Fitting a minibinder to secoisolariciresinol dehydrogenase

How can a small protein cover the greasy face of a helix while also satisfying the backbone hydrogen bonds of a neighbouring strand? That is the problem this site on secoisolariciresinol dehydrogenase poses, with polar and charged groups around its rim to accommodate as well. Every structure and binding outcome here is computed, and none is measured.

Target sequence: MIPAKKGSIITIGSVSSSVGGVASHAYTSSQHAVVGLTKNVAAELGQFGIRVNCLSPYFIATPLTMNFFRMDESDASSVYSNLKEVALCSEDVAEAALFLGSDESKYMSGQNLALDGGFTVINPVFGLFAKPK

Starting 76-residue binder: SSAAEIAAQREAFKEAVKDLLAELGMPENAEKAIEEMLDAMMEFADQVDDSGDILVLVHGETPDGTVKAVTGRLSN

Here is the predicted structure of the unmutated complex.
Amino acid sequence: MIPAKKGSIITIGSVSSSVGGVASHAYTSSQHAVVGLTKNVAAELGQFGIRVNCLSPYFIATPLTMNFFRMDESDASSVYSNLKEVALCSEDVAEAALFLGSDESKYMSGQNLALDGGFTVINPVFGLFAKPK
Amino acid sequence: SSAAEIAAQREAFKEAVKDLLAELGMPENAEKAIEEMLDAMMEFADQVDDSGDILVLVHGETPDGTVKAVTGRLSN
């Protein structure tokens, strides 16, 4: 029996799936494992037209998260953000998940989509484009 | 949440996914593969000392064009 042509599985994890240093050892390891599982299940389910992807967001701006950062001035000043003037919100994650479920992403499978403002792929320490204060 | 509440939520999610897959007309081996994936993710979540969110969305379109989805949280 041929299943319906439009099936999509989306696992929502974190940037910890592709980098270290931002979470515990166990959480980081489990997030990396989910990415590996995503690839293998995508291979198995592709024969049924089912896509399997992981969405890996950075810190999500919520009332709790925003209050926490405002209550800790030291933490706020030390939190790296490559993409300035923008905070990630739960609505942004929902829109990316909708994209991964839609025909607009019909050929994306086995992928780990970072929603992170470049956090996992840009080295901020090198400072090539840094301006003097 | 207690261990019993987490287990019940996970079983309810697996049943909801099974019902969705049947409604989508998915074959039994696709259903088994998805169940194995969910079980593996639950095992990963159980190895974490702190609560990290692992959310799973299963989405499909029925033959009549209706879009349906089931969402589950697998974290402790």
């Amino acid at each position: 029996m041929i299943p319906a042509k439009k099936g999509s599985i989306i696992t929502i994890g974190s940037v910890s799936s592709s980098v270290g240093g931002v979470a515990s050892h166990a959480y980081t390891s489990s997030q990396h494992a989910v990415v590996g599982l995503t690839k293998n299940v995508a291979a198995e389910l592709g024969q049924f037209g089912i896509r399997v992807n992981c969405l890996s967001p950075y810190f999500i701006a919520t009332p709790l998260t925003m209050n926490f950062f405002r209550m800790d001035e030291s933490d706020a000043s030390s939190v790296y953000s490559n993409l300035k003037e923008v905070a990630l919100c739960s609505e942004d994650v929902a829109e990316a998940a909708l994209f991964l479920g839609s025909d607009e992403s019909k050929y994306m499978s086995g992928q780990n989509l970072a929603l992170d403002g470049g956090f996992t792929v840009i080295n901020p320490v090198f400072g090539l484009f840094a301006k003097p204060k | 949440s207690s261990a019993a509440e987490i287990a019940a939520q996970r079983e309810a999610f697996k049943e909801a996914v099974k019902d969705l897959l049947a409604e989508l007309g998915m074959p039994e081996n696709a259903e088994k593969a998805i169940e194995e994936m969910l079980d593996a993710m639950m095992e990963f979540a159980d190895q974490v000392d702190d609560s990290g969110d692992i959310l799973v969305l299963v989405h499909g379109e029925t033959p009549d064009g209706t879009v349906k989805a089931v969402t589950g949280r697998l974290s402790n």

The binder's second helix lies against the target's helical residues from Ala33 to Phe48, while its first strand pairs with the target's backbone at Lys6, Ser8, Ile10 and Ile12. Each step mutates the binder and is compared with the parent sequence, meaning the best design so far.

Q: Is the Met37Trp and Leu55Ile variant a weaker or stronger partner for the target?

A: Weaker, by prediction, so it is set aside. In the binder's second helix, Met37 touches target Ile9, Leu37 and Val41. Tryptophan loses Leu37, and binder Phe44 loses target Val34. In the strand, Ile55 keeps leucine's backbone hydrogen bond and packing with target Ile12. A poorly fitting rigid ring is the likelier cause, though the mutations are not tested separately.

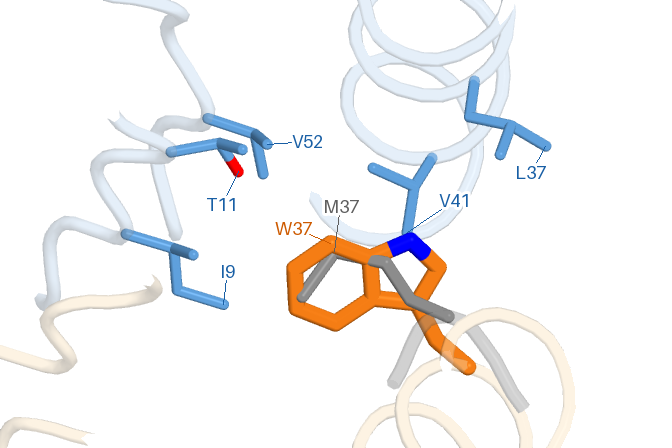
Met37Trp among target Ile9, Thr11, Leu37, Val41 and Val52, with the old side chain gray, the new one orange and target residues blue. Each close-up shows one of several predicted models, with close polar atoms joined by dashes; the discussion ignores those that don't recur across predictions.

Q: What is the binding consequence of Asp50Leu?

A: Greatly reduced predicted binding, and the parent sequence stands. Binder Asp50, in a loop, has no lasting target contact, whereas leucine reaches target Tyr27. Elsewhere, binder Pro27 gains target Lys5 and binder Phe44 loses target Leu37. Aspartate may help shape the loop, but these contacts do not readily explain so large a drop.

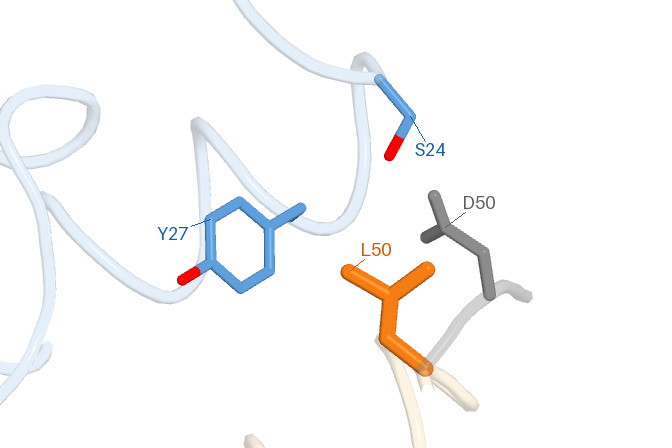
Asp50Leu beside target Ser24 and Tyr27.

Q: Is Val48Asp a neutral change as far as binding goes?

A: Yes, roughly neutral in the model, and valine stays. Either side chain at this binder loop position rests against target Tyr27. The tolerance for a charge suggests that water can still reach this edge of the interface.

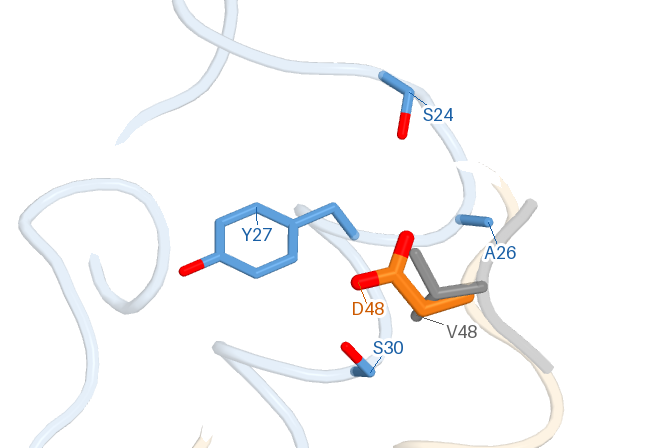
Val48Asp near target Ser24, Ala26, Tyr27 and Ser30.

Q: Is the Ala30Thr and Met41Gln variant going to bind the target worse?

A: Yes, it is predicted to, and neither helix mutation is kept. Binder Thr30 retains alanine's contact with target Phe48 and adds Ile50. Binder Gln41 still meets target Leu37, but replaces methionine's packing against target Thr11 with a hydrogen bond. That bond may not repay the cost of stripping water from an amide, although threonine could share the blame.

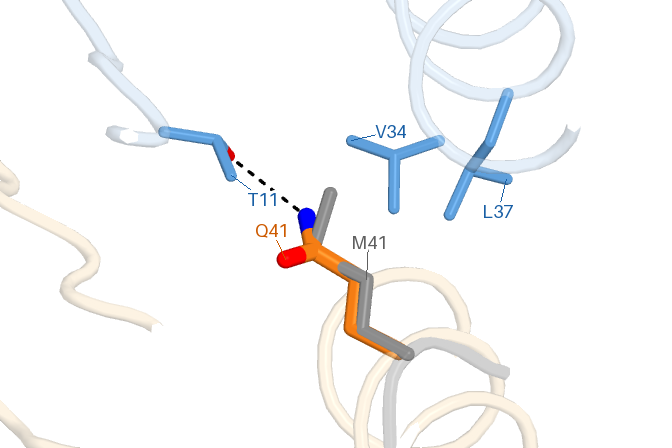
Met41Gln with target Thr11, Val34 and Leu37.

Q: Do Met26Leu and Ile54His make a weaker or stronger partner?

A: Apparently neither, as computed, so the parent sequence is unchanged. Both lie in binder loops. Leu26 touches target Ile50 as methionine does. Ile54 only grazes the target, while histidine leans on target Tyr27 and hydrogen bonds to Ser30 and Gln31. Binder Met37 also gains target Val52. The extra contacts bring no clear benefit, perhaps because the new hydrogen bonds merely replace bonds to water.

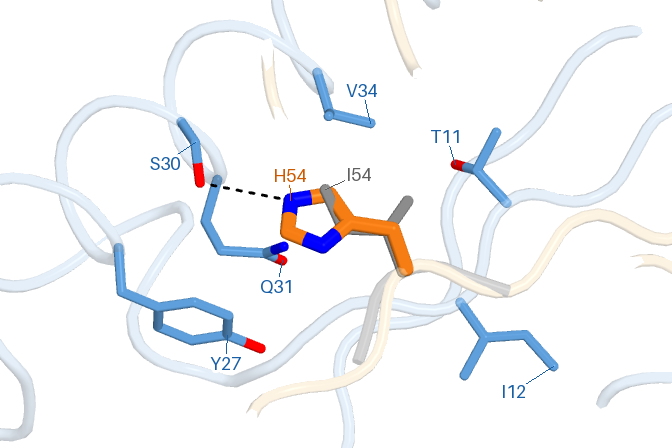
Ile54His with target residues including Tyr27, Ser30 and Gln31.

Q: How would you summarise the effect of Val56Leu with His59Asn?

A: Reduced binding is predicted, and both strand mutations are dropped. Binder Leu56 settles against target Thr11, which valine hardly reaches. Binder Asn59 preserves histidine's hydrogen bonds to the backbone of target Ser8 and Gly101, but loses its packing against both. That lost surface contact may matter, though the leucine's effect cannot be separated from it.

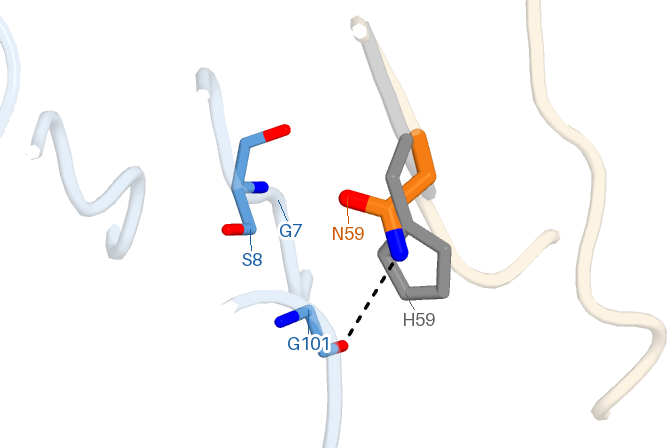
His59Asn beside target Gly7, Ser8 and Gly101.

Q: Is Ala33Ile neutral for binding?

A: No, it is predicted to be beneficial, and it joins the parent sequence. In the binder's second helix, alanine touches target Glu44, while isoleucine also reaches Leu45. Binder Met26 gains target Lys6, and binder Met37 gains target Val52. The larger nonpolar side chain plausibly improves the fit between the helices in this sequence, directly or through those nearby adjustments.

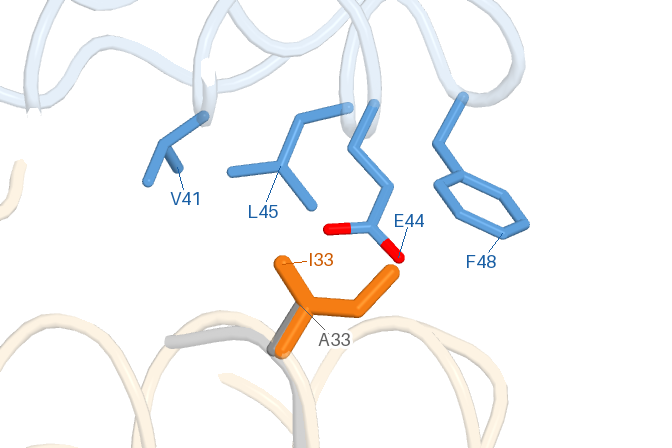
Ala33Ile facing target Val41, Glu44, Leu45 and Phe48.

Q: Will the Met37Leu and His59Asn variant bind worse?

A: Yes, far worse by prediction, and it is discarded. The shorter leucine keeps target Ile9, Leu37 and Val41 but loses Val52. Binder Asn59 again holds its hydrogen bonds while giving up packing. The binder shifts, and its Ala40 parts from target Leu37. Methionine's reach may be valuable, but asparagine also appears in an earlier setback, so the blame is unresolved.

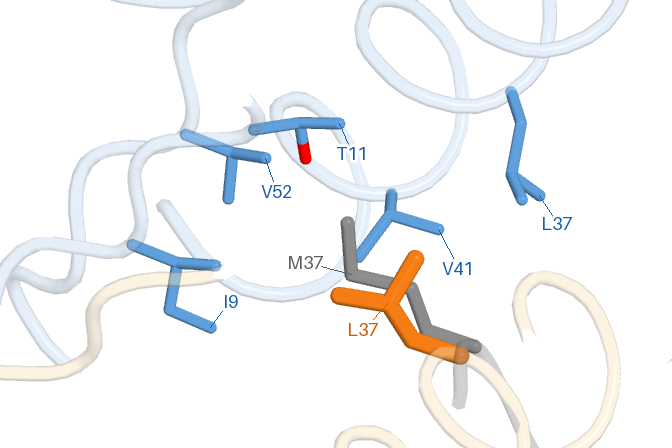
Met37Leu among target Ile9, Thr11, Leu37, Val41 and Val52.

Q: Is the Ala40Gln and His59Val variant a weaker or stronger partner?

A: Stronger, the model suggests, and both mutations are carried forward. Binder Gln40, in the helix, touches target Leu37 as alanine does. Binder Val59 keeps the backbone bond to target Ser8 and the packing against Gly101, while losing histidine's packing against Ser8 and hydrogen bond to Gly101. That last bond therefore seems dispensable. Valine suits strands better than asparagine does, which could explain their different fortunes, but Gln40 may contribute too.

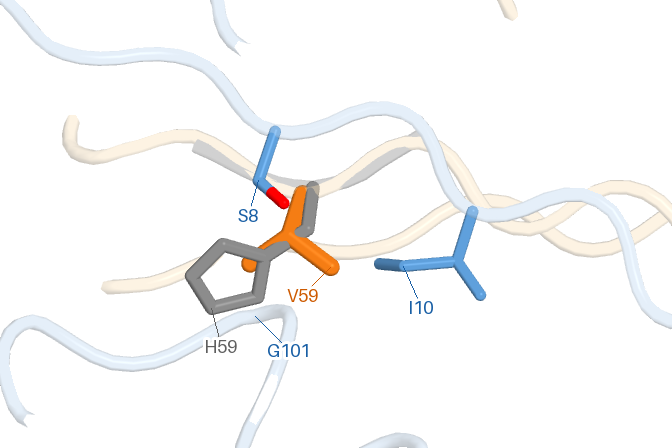
His59Val with target Ser8, Ile10 and Gly101.

Q: What does Leu24Met do to binding?

A: It sharply reduces predicted binding, so leucine remains. Leu24, in the binder's first helix, only brushes target Lys5. Methionine instead meets target Ile12, with the binder in a different placement. Leucine may support the binder's own fold, but its slight target contact does not explain the loss.

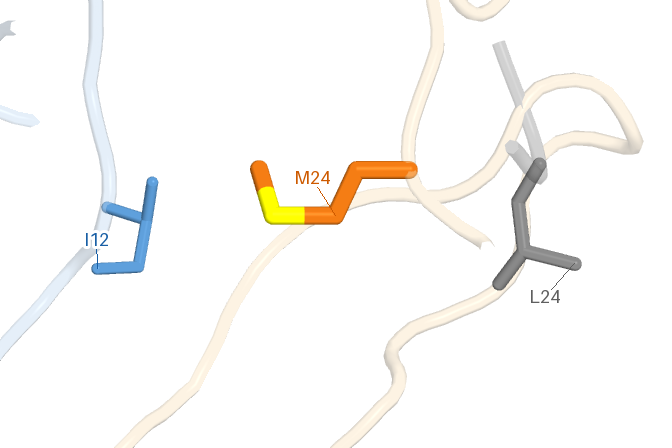
Leu24Met near target Ile12, with the old binder laid onto the new pose.

Q: Is Ile33Lys with Gln40Tyr a neutral change?

A: No, it is computed to be strongly detrimental, and neither is kept. Binder Lys33 forms a salt bridge with target Glu44 but loses isoleucine's contact with Leu45. Binder Tyr40 still touches target Leu37. A charge beside nonpolar residues may cost more than the salt bridge returns, or the bulky tyrosine may fit poorly.

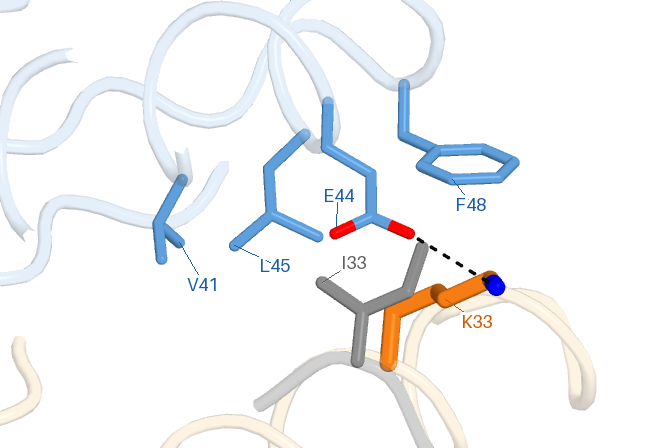
Ile33Lys facing target Val41, Glu44, Leu45 and Phe48.

Q: Is the Asp53Glu variant going to bind worse?

A: Yes, much worse in the model, and aspartate stays. Binder Asp53, in the loop before the first strand, skims target Ile12, Tyr27 and Gln31. With glutamate the binder sits differently, and the residue merely grazes target Lys6. The charge is unchanged, so the shorter side chain may matter to loop geometry, though the contacts cannot establish this.

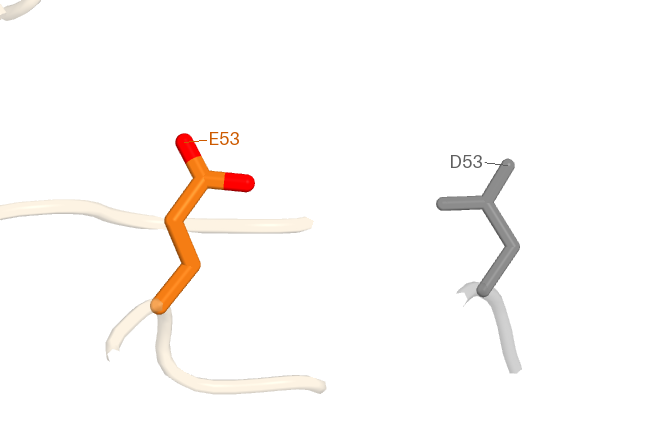
Asp53Glu with the old binder laid onto the new pose and no target residue close enough to draw.

Q: Does Ala30Tyr make a weaker or stronger partner?

A: Far weaker, by prediction, so alanine is retained. Binder Ala30 sits against target Phe48, whereas tyrosine ends up by target Ala26 and Ser30 as the binder shifts. Binder Pro27 and Asn29 also lose Phe48, and binder Val58 loses target Ile9, although binder Met41 gains target Leu37. There is probably no room for a large ring where the helix approaches Phe48.

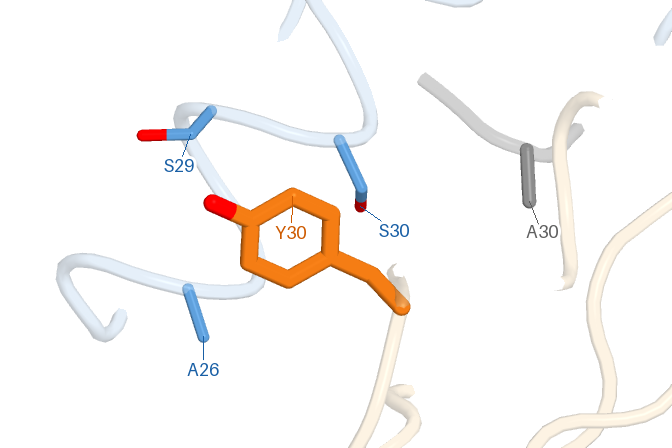
Ala30Tyr near target Ala26, Ser29 and Ser30, with the old binder laid onto the new pose.

Q: What is the binding consequence of Leu57Phe with Pro63Ala?

A: Predicted binding falls steeply, and both are rejected. In the binder's strand, Phe57 keeps the backbone bond to target Ile10 and adds another to Ser8, but its side chain meets Ile9 instead of Ile10. Binder Ala63 loses proline's loop contact with target Lys5, and the complex adopts another arrangement. Either aromatic bulk or a loosened loop could be responsible.

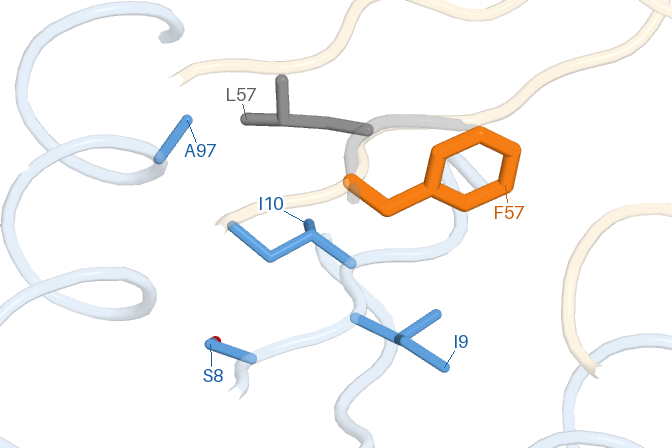
Leu57Phe with target Ser8, Ile9, Ile10 and Ala97.

Q: Are Ile33Ala and Val48Ala together neutral for binding?

A: Yes, about neutral as modelled, so the parent sequence stands. Binder Ala33 keeps target Glu44 and loses Leu45, while binder Ala48 still touches target Tyr27. Binder Met41 gains target Leu37, and binder Ser51 gains a hydrogen bond to target Ser24. These additions may offset the loss, or isoleucine's earlier advantage may depend on the surrounding sequence.

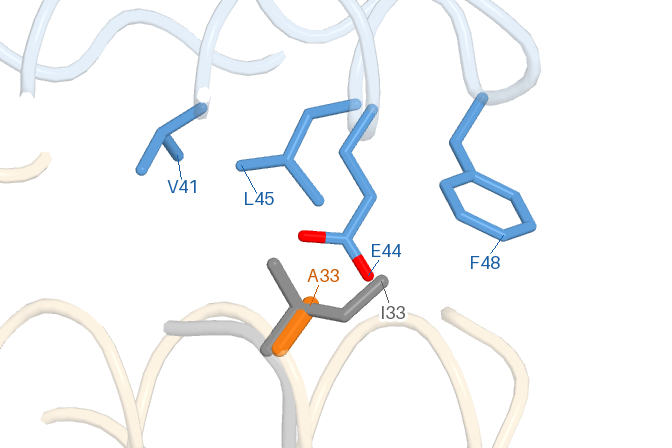
Ile33Ala facing target Val41, Glu44, Leu45 and Phe48.

Q: Will the Met26Gln and Ile34Val variant bind worse?

A: No, it is predicted to bind better, and both mutations are kept. In the binder's loop, Gln26 retains methionine's contact with target Ile50, adds Lys5 and hydrogen bonds to the backbone of Phe48. In the helix, binder Val34 meets target Ile9 and Leu45 just as isoleucine does. The new contacts make glutamine a plausible cause, but nothing isolates it from the valine.

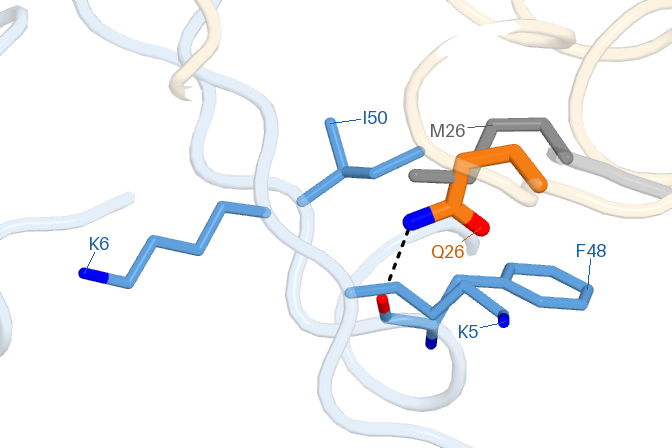
Met26Gln among target Lys5, Lys6, Phe48 and Ile50.

The best design overall carries Met26Gln, Ala33Ile, Ile34Val, Ala40Gln and His59Val. It is predicted to be a far better partner than the start, with a confidently modelled interface.

Final sequence: SSAAEIAAQREAFKEAVKDLLAELGQPENAEKIVEEMLDQMMEFADQVDDSGDILVLVVGETPDGTVKAVTGRLSN

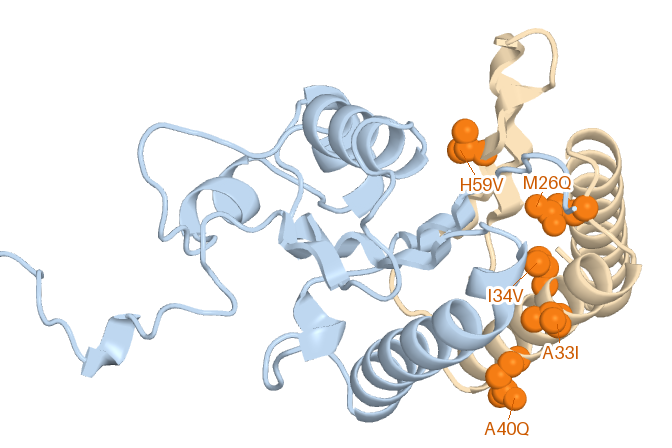
The whole final complex, with the target pale blue, the binder pale orange and side chains that differ from the start as orange spheres.

The predictions favor a largely nonpolar helix face beside a paired strand. Binder Val34, Met37, Met41 and Phe44 cover the target patch around Ile9, Val34, Leu37 and Val41, with binder Gln40 alongside. They favor a small residue at binder position 30 against target Phe48, and isoleucine at 33 reaching target Leu45, though alanine can serve there in some contexts. Binder Leu55, Leu57 and Val59 supply aliphatic side chains and backbone bonds to target Ile12, Ile10 and Ser8. At the rim, binder Gln26 offers a hydrogen bond, binder Glu61 pairs with target Lys6, and binder position 48 is permissive.

The predictions disfavor tyrosine at binder position 30 and the replacements tried for binder Leu24, Asp50 and Asp53, even though those residues hardly meet the target. Paired mutations give less certain warnings against replacing binder Met37 or Met41, or introducing Lys33, Phe57 or Asn59. Above all, the predictions favor side chains that refine the fit while leaving the helix and strand seated where they are.